# Designing a minibinder against a Synechococcales nucleotidyltransferase domain-containing protein

Target sequence: MAALSTLGRIRQARHESWLADLRRKTEEVGQACVKQGIGIEQVLLFGSRARGDFDGHSDVDLIAVGTTQQDAEAVADALADAHLGDDLIAMSRESWQRKARASHPTWRATFSEAVPIFQRGS

Starting binder, 69 residues: SARRLLRRMRRRTRASPELAAAFREFLEEFPEPDEDAEADALVHLKYFEARNPRVGRRLREILRAILRQ

A model of the two together, with the target as the first chain:
């Protein structure tokens, strides 16, 4: 594995700090959802920011998984209200599980790169 | 439903030949619609946008407008 350059180390540290801040903010939204009785299960980052292959203009792509589709939509609304995420995809547990088994390359790539940033009971 | 979603996107793109062509190209890659059509559309359009930045972003903006009302 090639060693990171000085610029590469700075970029990696900034990404890690950004991700830590995103996790903290998402945790706050997630706990508020739990308190309100919204069936939040997890929130995942995907896309270029999850891969670390991004710039400052890249979208923040999030998937909100809820027990039901209605729960997931409520989580997405809460994230939007908190200004977290540019694209917010609401999926029920059943939908998420169905896509976990899907063969389409796009979903395989999404599951491979997704980074959990909130998990219920964690 | 998937058919209603895709019909709304087609309606919003038909007046622009460039967007209409991009939408047709996107549909060639899009899987057979099912009950997850909104999630499928959002995820697949992000993939399409990575290969077609300008037109893909415009299609994604249209899709978001449809889904958010």

The target site combined an acidic patch (Asp59, Asp61, Asp87), a hydrophobic surface (Phe46, Ile89, Met91, Trp107), a basic pair (Arg98, Lys99) and polar groups including His104, Thr106 and Glu113. The starting binder engaged it through helix 3, the preceding loop and helix 4.

All structures and binding outcomes were computational estimates, and none was measured. Each mutant was made from, and compared with, the baseline, meaning the best design so far. Substitutions always refer to the binder.

## 1. Leu42→Phe

If given Leu42→Phe, the binder was predicted to bind about as strongly. In helix 3, leucine rested against target Ile89, and phenylalanine also reached Asp87. An aromatic ring probably gained little from touching a carboxylate, and the baseline stood.

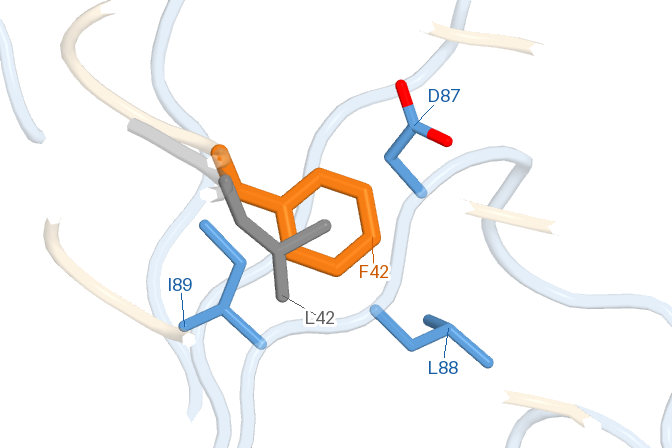
Leu42→Phe near target Asp87, Leu88 and Ile89, with the old side chain gray, the new one orange and target residues blue. Dashes in these pictures mark polar contacts in a single prediction; the discussion ignores those that don't recur across predictions.

## 2. Glu35→Gln

Our model suggested that Glu35→Gln did not affect recognition. This loop residue lost its salt bridge to target Arg98 but still lay against it. New hydrogen bonds from binder Tyr47 to target Thr110 and Glu113 may have compensated. Glu35 stayed.

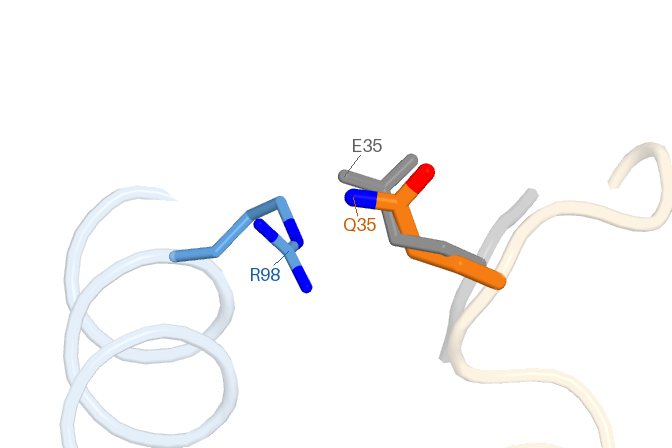
Glu35→Gln beside target Arg98.

## 3. His44→Tyr

With His44→Tyr in place, predicted binding stayed level. This helix 3 position still touched target His104 and Thr106, but exchanged a hydrogen bond to His104 for packing against Trp107, apparently an even trade. Histidine was retained.

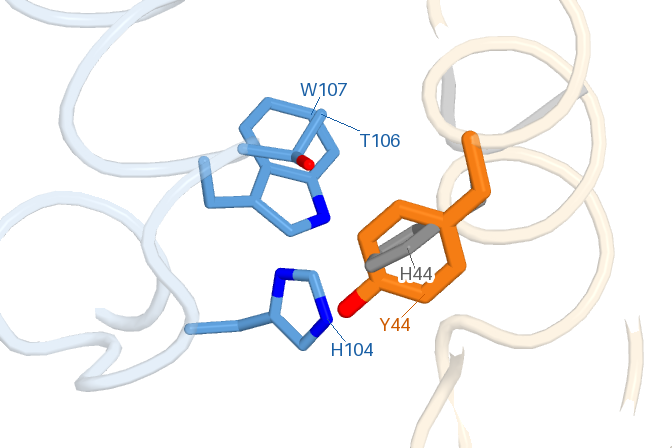
His44→Tyr with target His104, Thr106 and Trp107.

## 4. Arg60→Leu

The next mutant carried Arg60→Leu, and its computed affinity was raised. In helix 4, arginine had formed salt bridges with target Asp59 and Asp87, which leucine only grazed. Binder Arg57 and Arg64 now paired with Asp59, suggesting that neighbors could take over the electrostatic role. This mutant became the baseline.

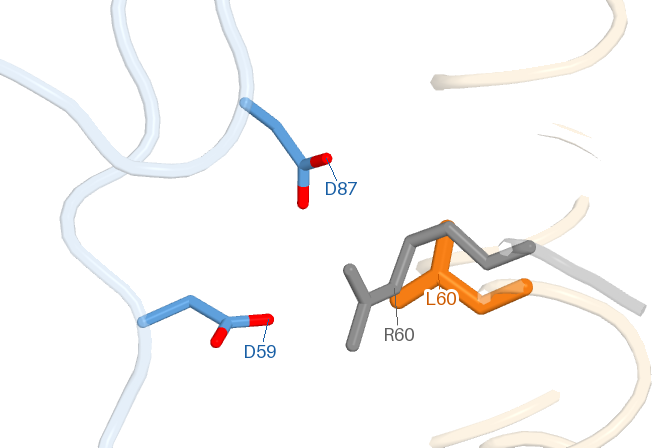
Arg60→Leu near target Asp59 and Asp87.

## 5. Leu42→Pro

If given Leu42→Pro, the binder was expected to bind less strongly. Proline kept contact with target Ile89 but not Asp87. Among other shifts, binder Ala39 left target Met91, and binder Asp40 lost its hydrogen bond to target Trp107. Proline lacks a backbone amide hydrogen and probably distorted helix 3. Leucine stayed.

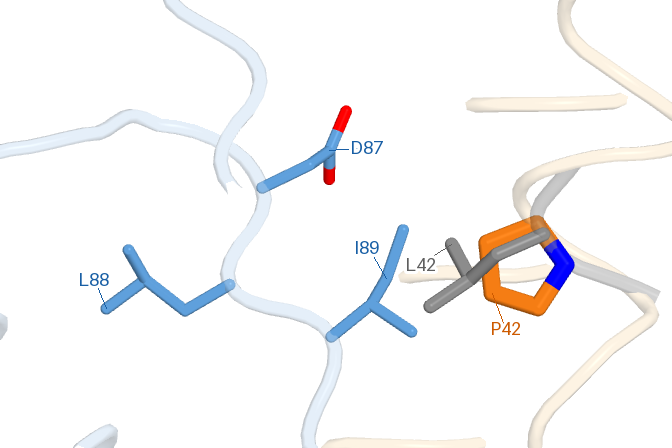
Leu42→Pro with target Asp87, Leu88 and Ile89.

## 6. Leu45→Ile

Our model suggested that Leu45→Ile enhanced recognition. Neither side chain at this helix 3 position touched the target consistently, although neighboring binder Lys46 gained packing against target Asp87. Any benefit was presumably indirect. Ile45 joined Leu60 in the baseline.

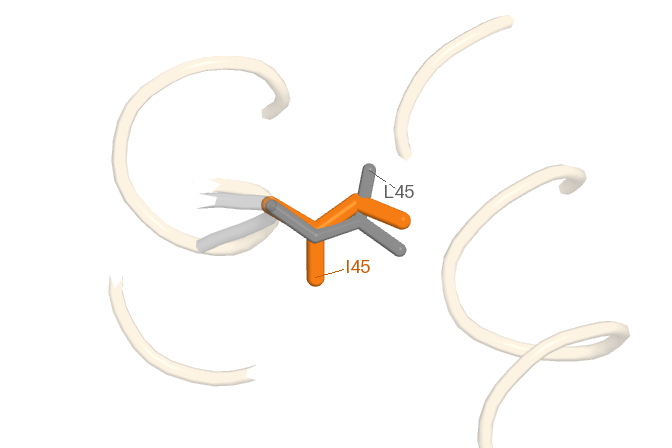
Leu45→Ile, with no target residue close enough to draw.

## 7. Val43→Met and Arg57→Thr

With Val43→Met and Arg57→Thr in place, predicted binding fell. In helix 3, valine had touched target Phe46 and Trp107, and methionine additionally reached Ile63, Ile89 and Thr110. However, target Asp59 lost its salt bridges to binder positions 57 and 64 in helix 4. Either crowding or lost charge pairing could have been responsible, and neither substitution was kept.

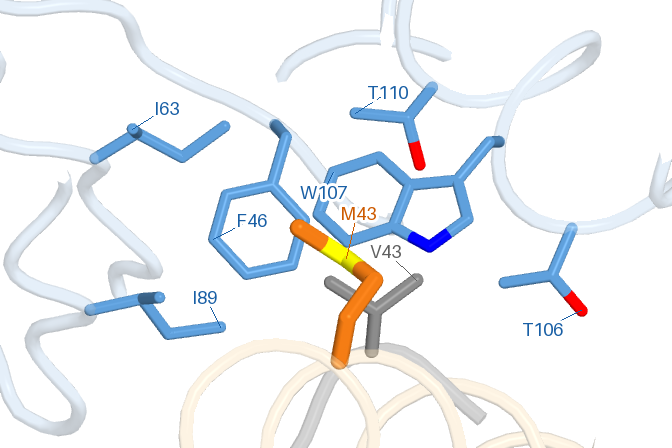
Val43→Met among target Phe46, Ile63, Ile89, Trp107 and Thr110.

## 8. Val43→Met and Arg57→Asn

Here Val43→Met was paired with Arg57→Asn, and modelled affinity was lowered. Methionine made the same wider contacts, while neutral asparagine gave up the bridge to target Asp59. As in the previous mutant, binder Ala39 and Lys46 lost packing against target Trp107 and Asp61, respectively. The substitutions' effects could not be separated, and both were dropped.

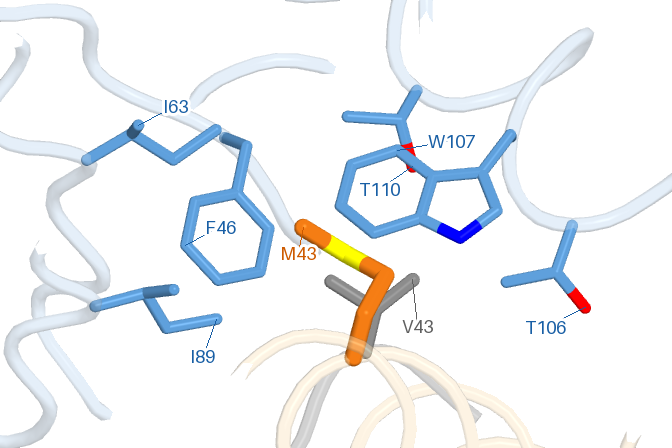
Val43→Met with target Phe46, Ile63, Ile89, Trp107 and Thr110.

## 9. Ala39→Leu

If given Ala39→Leu, the binder was predicted to bind far less strongly. Both side chains met target Met91 and Trp107 from helix 3, but binder Asp36 lost its hydrogen bond to target Ser95. The space probably suited a methyl group, with extra bulk disturbing the adjacent loop. Alanine stayed.

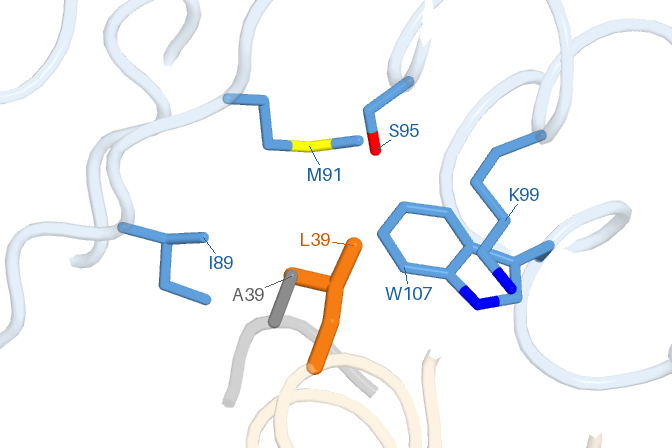
Ala39→Leu near target Met91, Ser95 and Trp107.

## 10. Ala39→Trp and Val43→Tyr

Our model suggested that Ala39→Trp with Val43→Tyr severely hindered recognition. The original small residues had fitted against target Met91, Phe46 and Trp107. The mutant could not be placed reliably, so its contacts were unknown, though overcrowding by the aromatic rings was plausible. The baseline was unchanged.

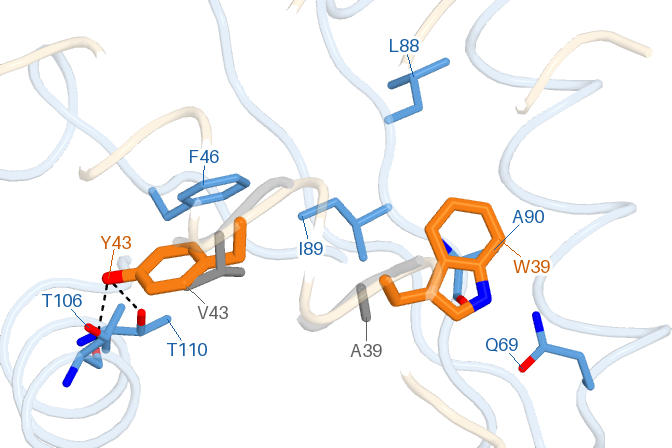
Ala39→Trp and Val43→Tyr with target Phe46, Ile89, Thr106 and Thr110.

## 11. Asp40→Phe and Tyr47→Arg

With Asp40→Phe and Tyr47→Arg in helix 3, computed binding stayed level. Phenylalanine replaced a salt bridge to target Lys99 and a hydrogen bond to Trp107 with packing against His104, Thr106 and Trp107. Arginine kept tyrosine's contact with target Ala109 but lost Thr106 and the hydrogen bond to Glu113. Gains and losses may have cancelled, and neither substitution was adopted.

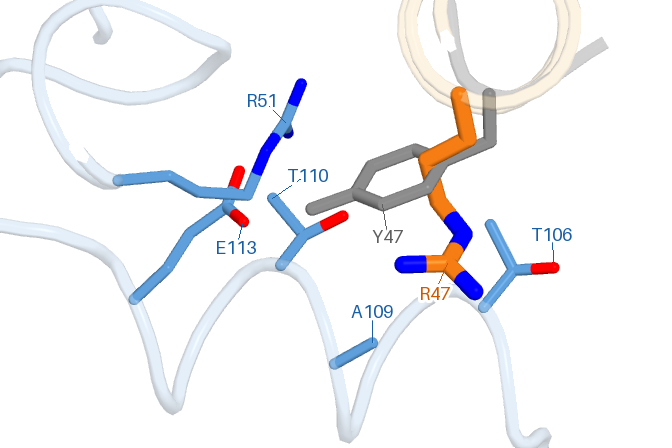
Tyr47→Arg near target Arg51, Thr106, Ala109 and Glu113.

## 12. Glu35→Arg

The charge reversal Glu35→Arg neither raised nor lowered predicted affinity. A salt bridge to target Arg98 became a close approach of like charges. Together with the glutamine result, this suggested that the bridge contributed little, perhaps because water screened it. Glu35 remained.

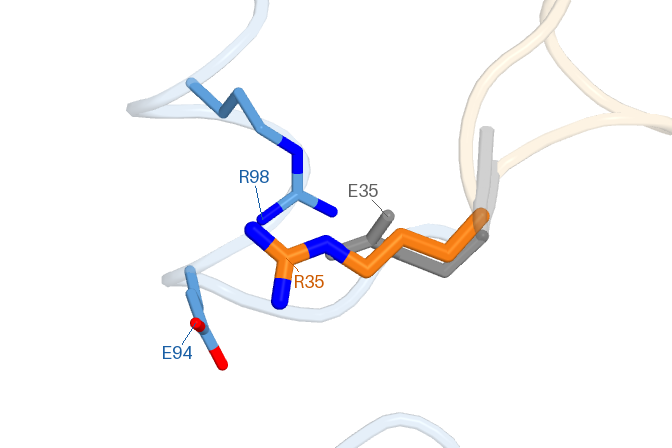
Glu35→Arg beside target Glu94 and Arg98.

## 13. Lys46→His

If given Lys46→His, the binder was expected to bind less strongly. From helix 3, lysine had formed salt bridges with target Asp59, Asp61 and Asp87. Histidine hydrogen-bonded to Asp61 and Asp87 and touched target Phe46, but a mostly neutral ring probably complemented the acidic patch less well. Lysine was kept.

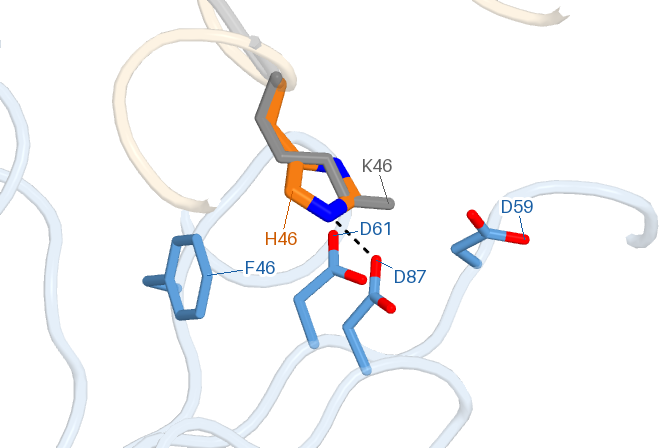
Lys46→His among target Phe46, Asp59, Asp61 and Asp87.

## 14. Leu19→Val and Tyr47→Gln

Our model suggested that Leu19→Val with Tyr47→Gln greatly enhanced recognition. Position 19, in helix 2, had no lasting target contact before or after. Glutamine preserved the hydrogen bond to target Glu113 while shedding tyrosine's packing against Thr106 and Ala109.

Binder Glu29, also in helix 2, settled against target His104 and Pro105 and hydrogen-bonded to the Thr106 backbone, while binder Pro31 and Asp34 lost contacts. The smaller side chains may have allowed this rearrangement, but neither could be credited alone. Both entered the baseline.

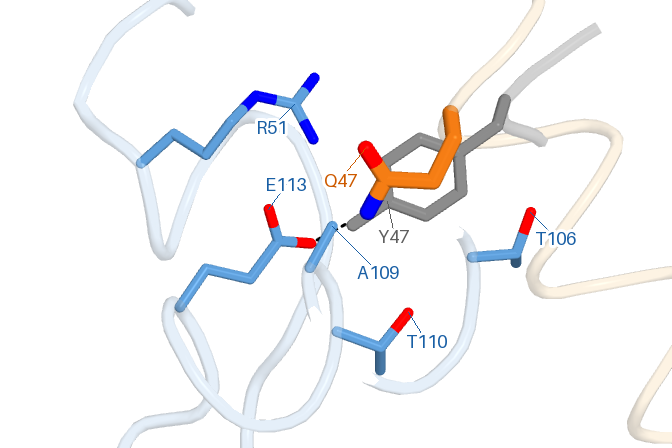
Tyr47→Gln with target Thr106, Ala109 and Glu113.

## 15. Ala50→Arg

With Ala50→Arg in place, modelled binding stayed level. In helix 3, alanine had scarcely reached target Arg51. Arginine formed a salt bridge with target Glu113 but also lay against the positive Arg51, so attraction and repulsion possibly balanced. Alanine remained.

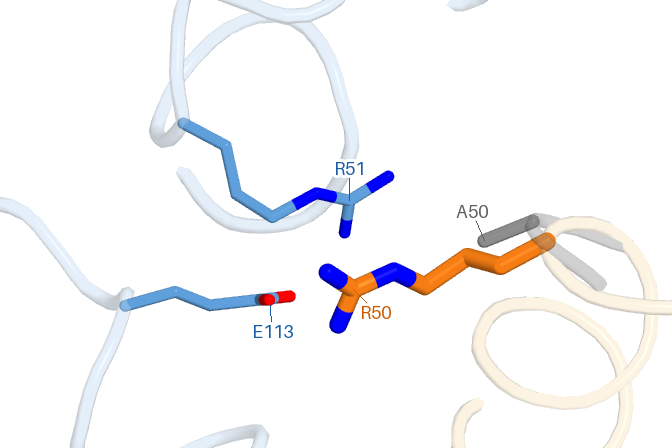
Ala50→Arg near target Arg51 and Glu113.

## 16. Gln47→Arg

For Gln47→Arg, predicted affinity was sharply lowered relative to the baseline. Arginine touched target Thr106 instead of bonding to Glu113, and binder Glu29 lost its recently gained contacts. Arginine had been tolerated in mutant 11, but alongside Phe40 and against a tyrosine baseline. Glutamine therefore seemed to support the newer arrangement, and it stayed.

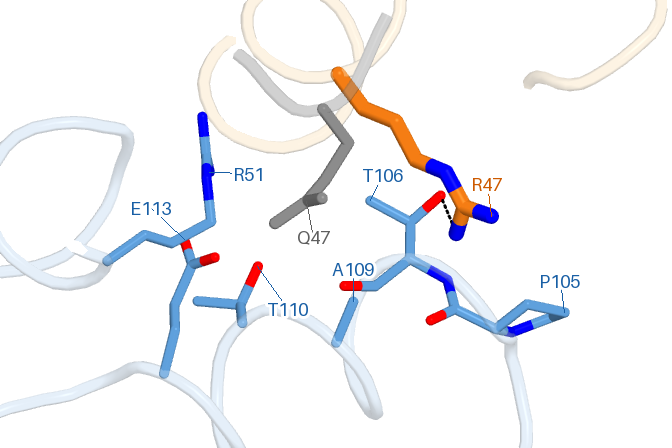
Gln47→Arg with target Arg51, Pro105, Thr106 and Glu113.

## 17. Leu60→Thr

If given Leu60→Thr, the binder was predicted to bind far less strongly. Both residues merely brushed target Asp59 and Asp87, so local contacts did not explain the drop. Binder Glu29 again lost contacts along target His104 to Thr106. Leucine, less polar than arginine or threonine and a better helix former than threonine, may have steadied the fold. It was retained.

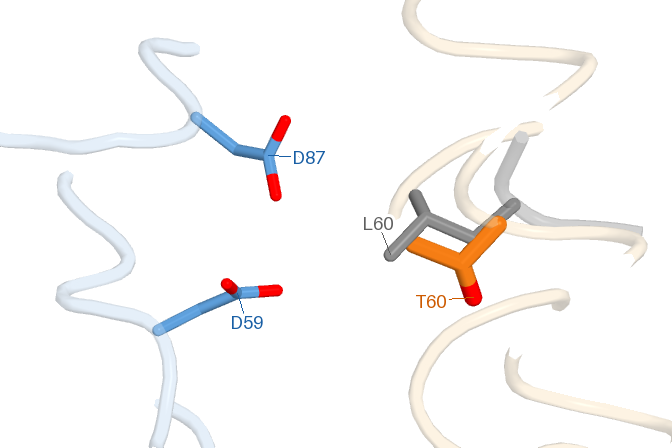
Leu60→Thr near target Asp59 and Asp87.

## 18. Glu29→Val and His44→Leu

Our model suggested that Glu29→Val with His44→Leu strongly hindered recognition. Glutamate had lain along target His104, Pro105 and Thr106, hydrogen-bonding to Thr106, whereas valine hardly reached His104. Leucine met Thr106 more closely than histidine had, but binder Phe30 lost its packing against target His104, Thr106 and Trp107. Lost polar anchoring was a plausible cause, though neither substitution was tested alone. Both were discarded.

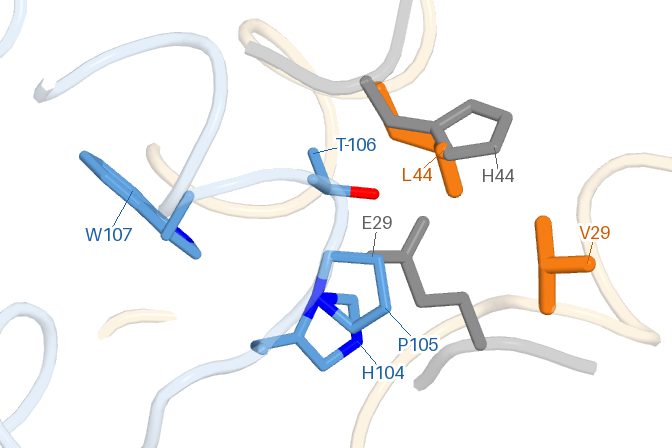
Glu29→Val and His44→Leu with target His104, Pro105, Thr106 and Trp107.

## The final design and what the target favored

The best design was mutant 14, carrying Leu19→Val, Leu45→Ile, Tyr47→Gln and Arg60→Leu. It was predicted to bind far better than the start, with a confidently modelled interface.

Final sequence: SARRLLRRMRRRTRASPEVAAAFREFLEEFPEPDEDAEADALVHIKQFEARNPRVGRRLLEILRAILRQ

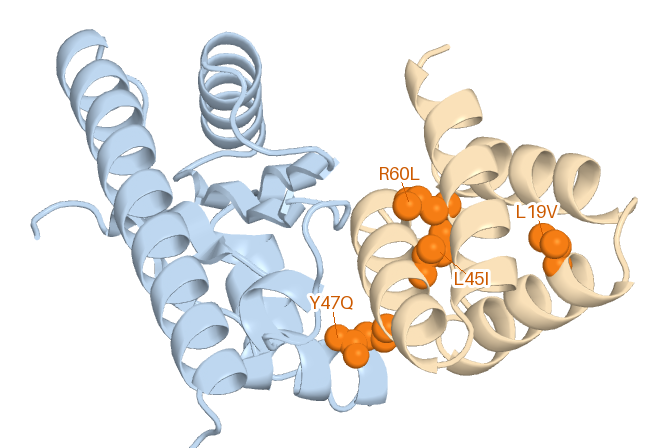
The final complex, with the target pale blue, the binder pale orange and side chains differing from the start as orange spheres.

The predictions favored compact nonpolar residues against the hydrophobic surface: binder Ala39 and probably Val43, with leucine or phenylalanine at 42. Facing the acidic patch, they favored positive Lys46, accompanied by binder Arg57 and Arg64. At the polar region, the preferred arrangement had binder Gln47 bonding to target Glu113, and binder Glu29 and Phe30 lying against target His104 and Thr106. Binder Asp36 and Asp40 met the basic pair, while charge at position 35 mattered little. Binder Ile45 and Leu60 were favored despite little or no direct contact.

The predictions argued against bulk at binder position 39, proline at 42, histidine at 46, arginine in place of Gln47 and threonine at 60. They also disfavored enlarging Val43 while neutralizing Arg57, and making Glu29 and His44 nonpolar together. Additional contacts alone were no guarantee of stronger predicted binding.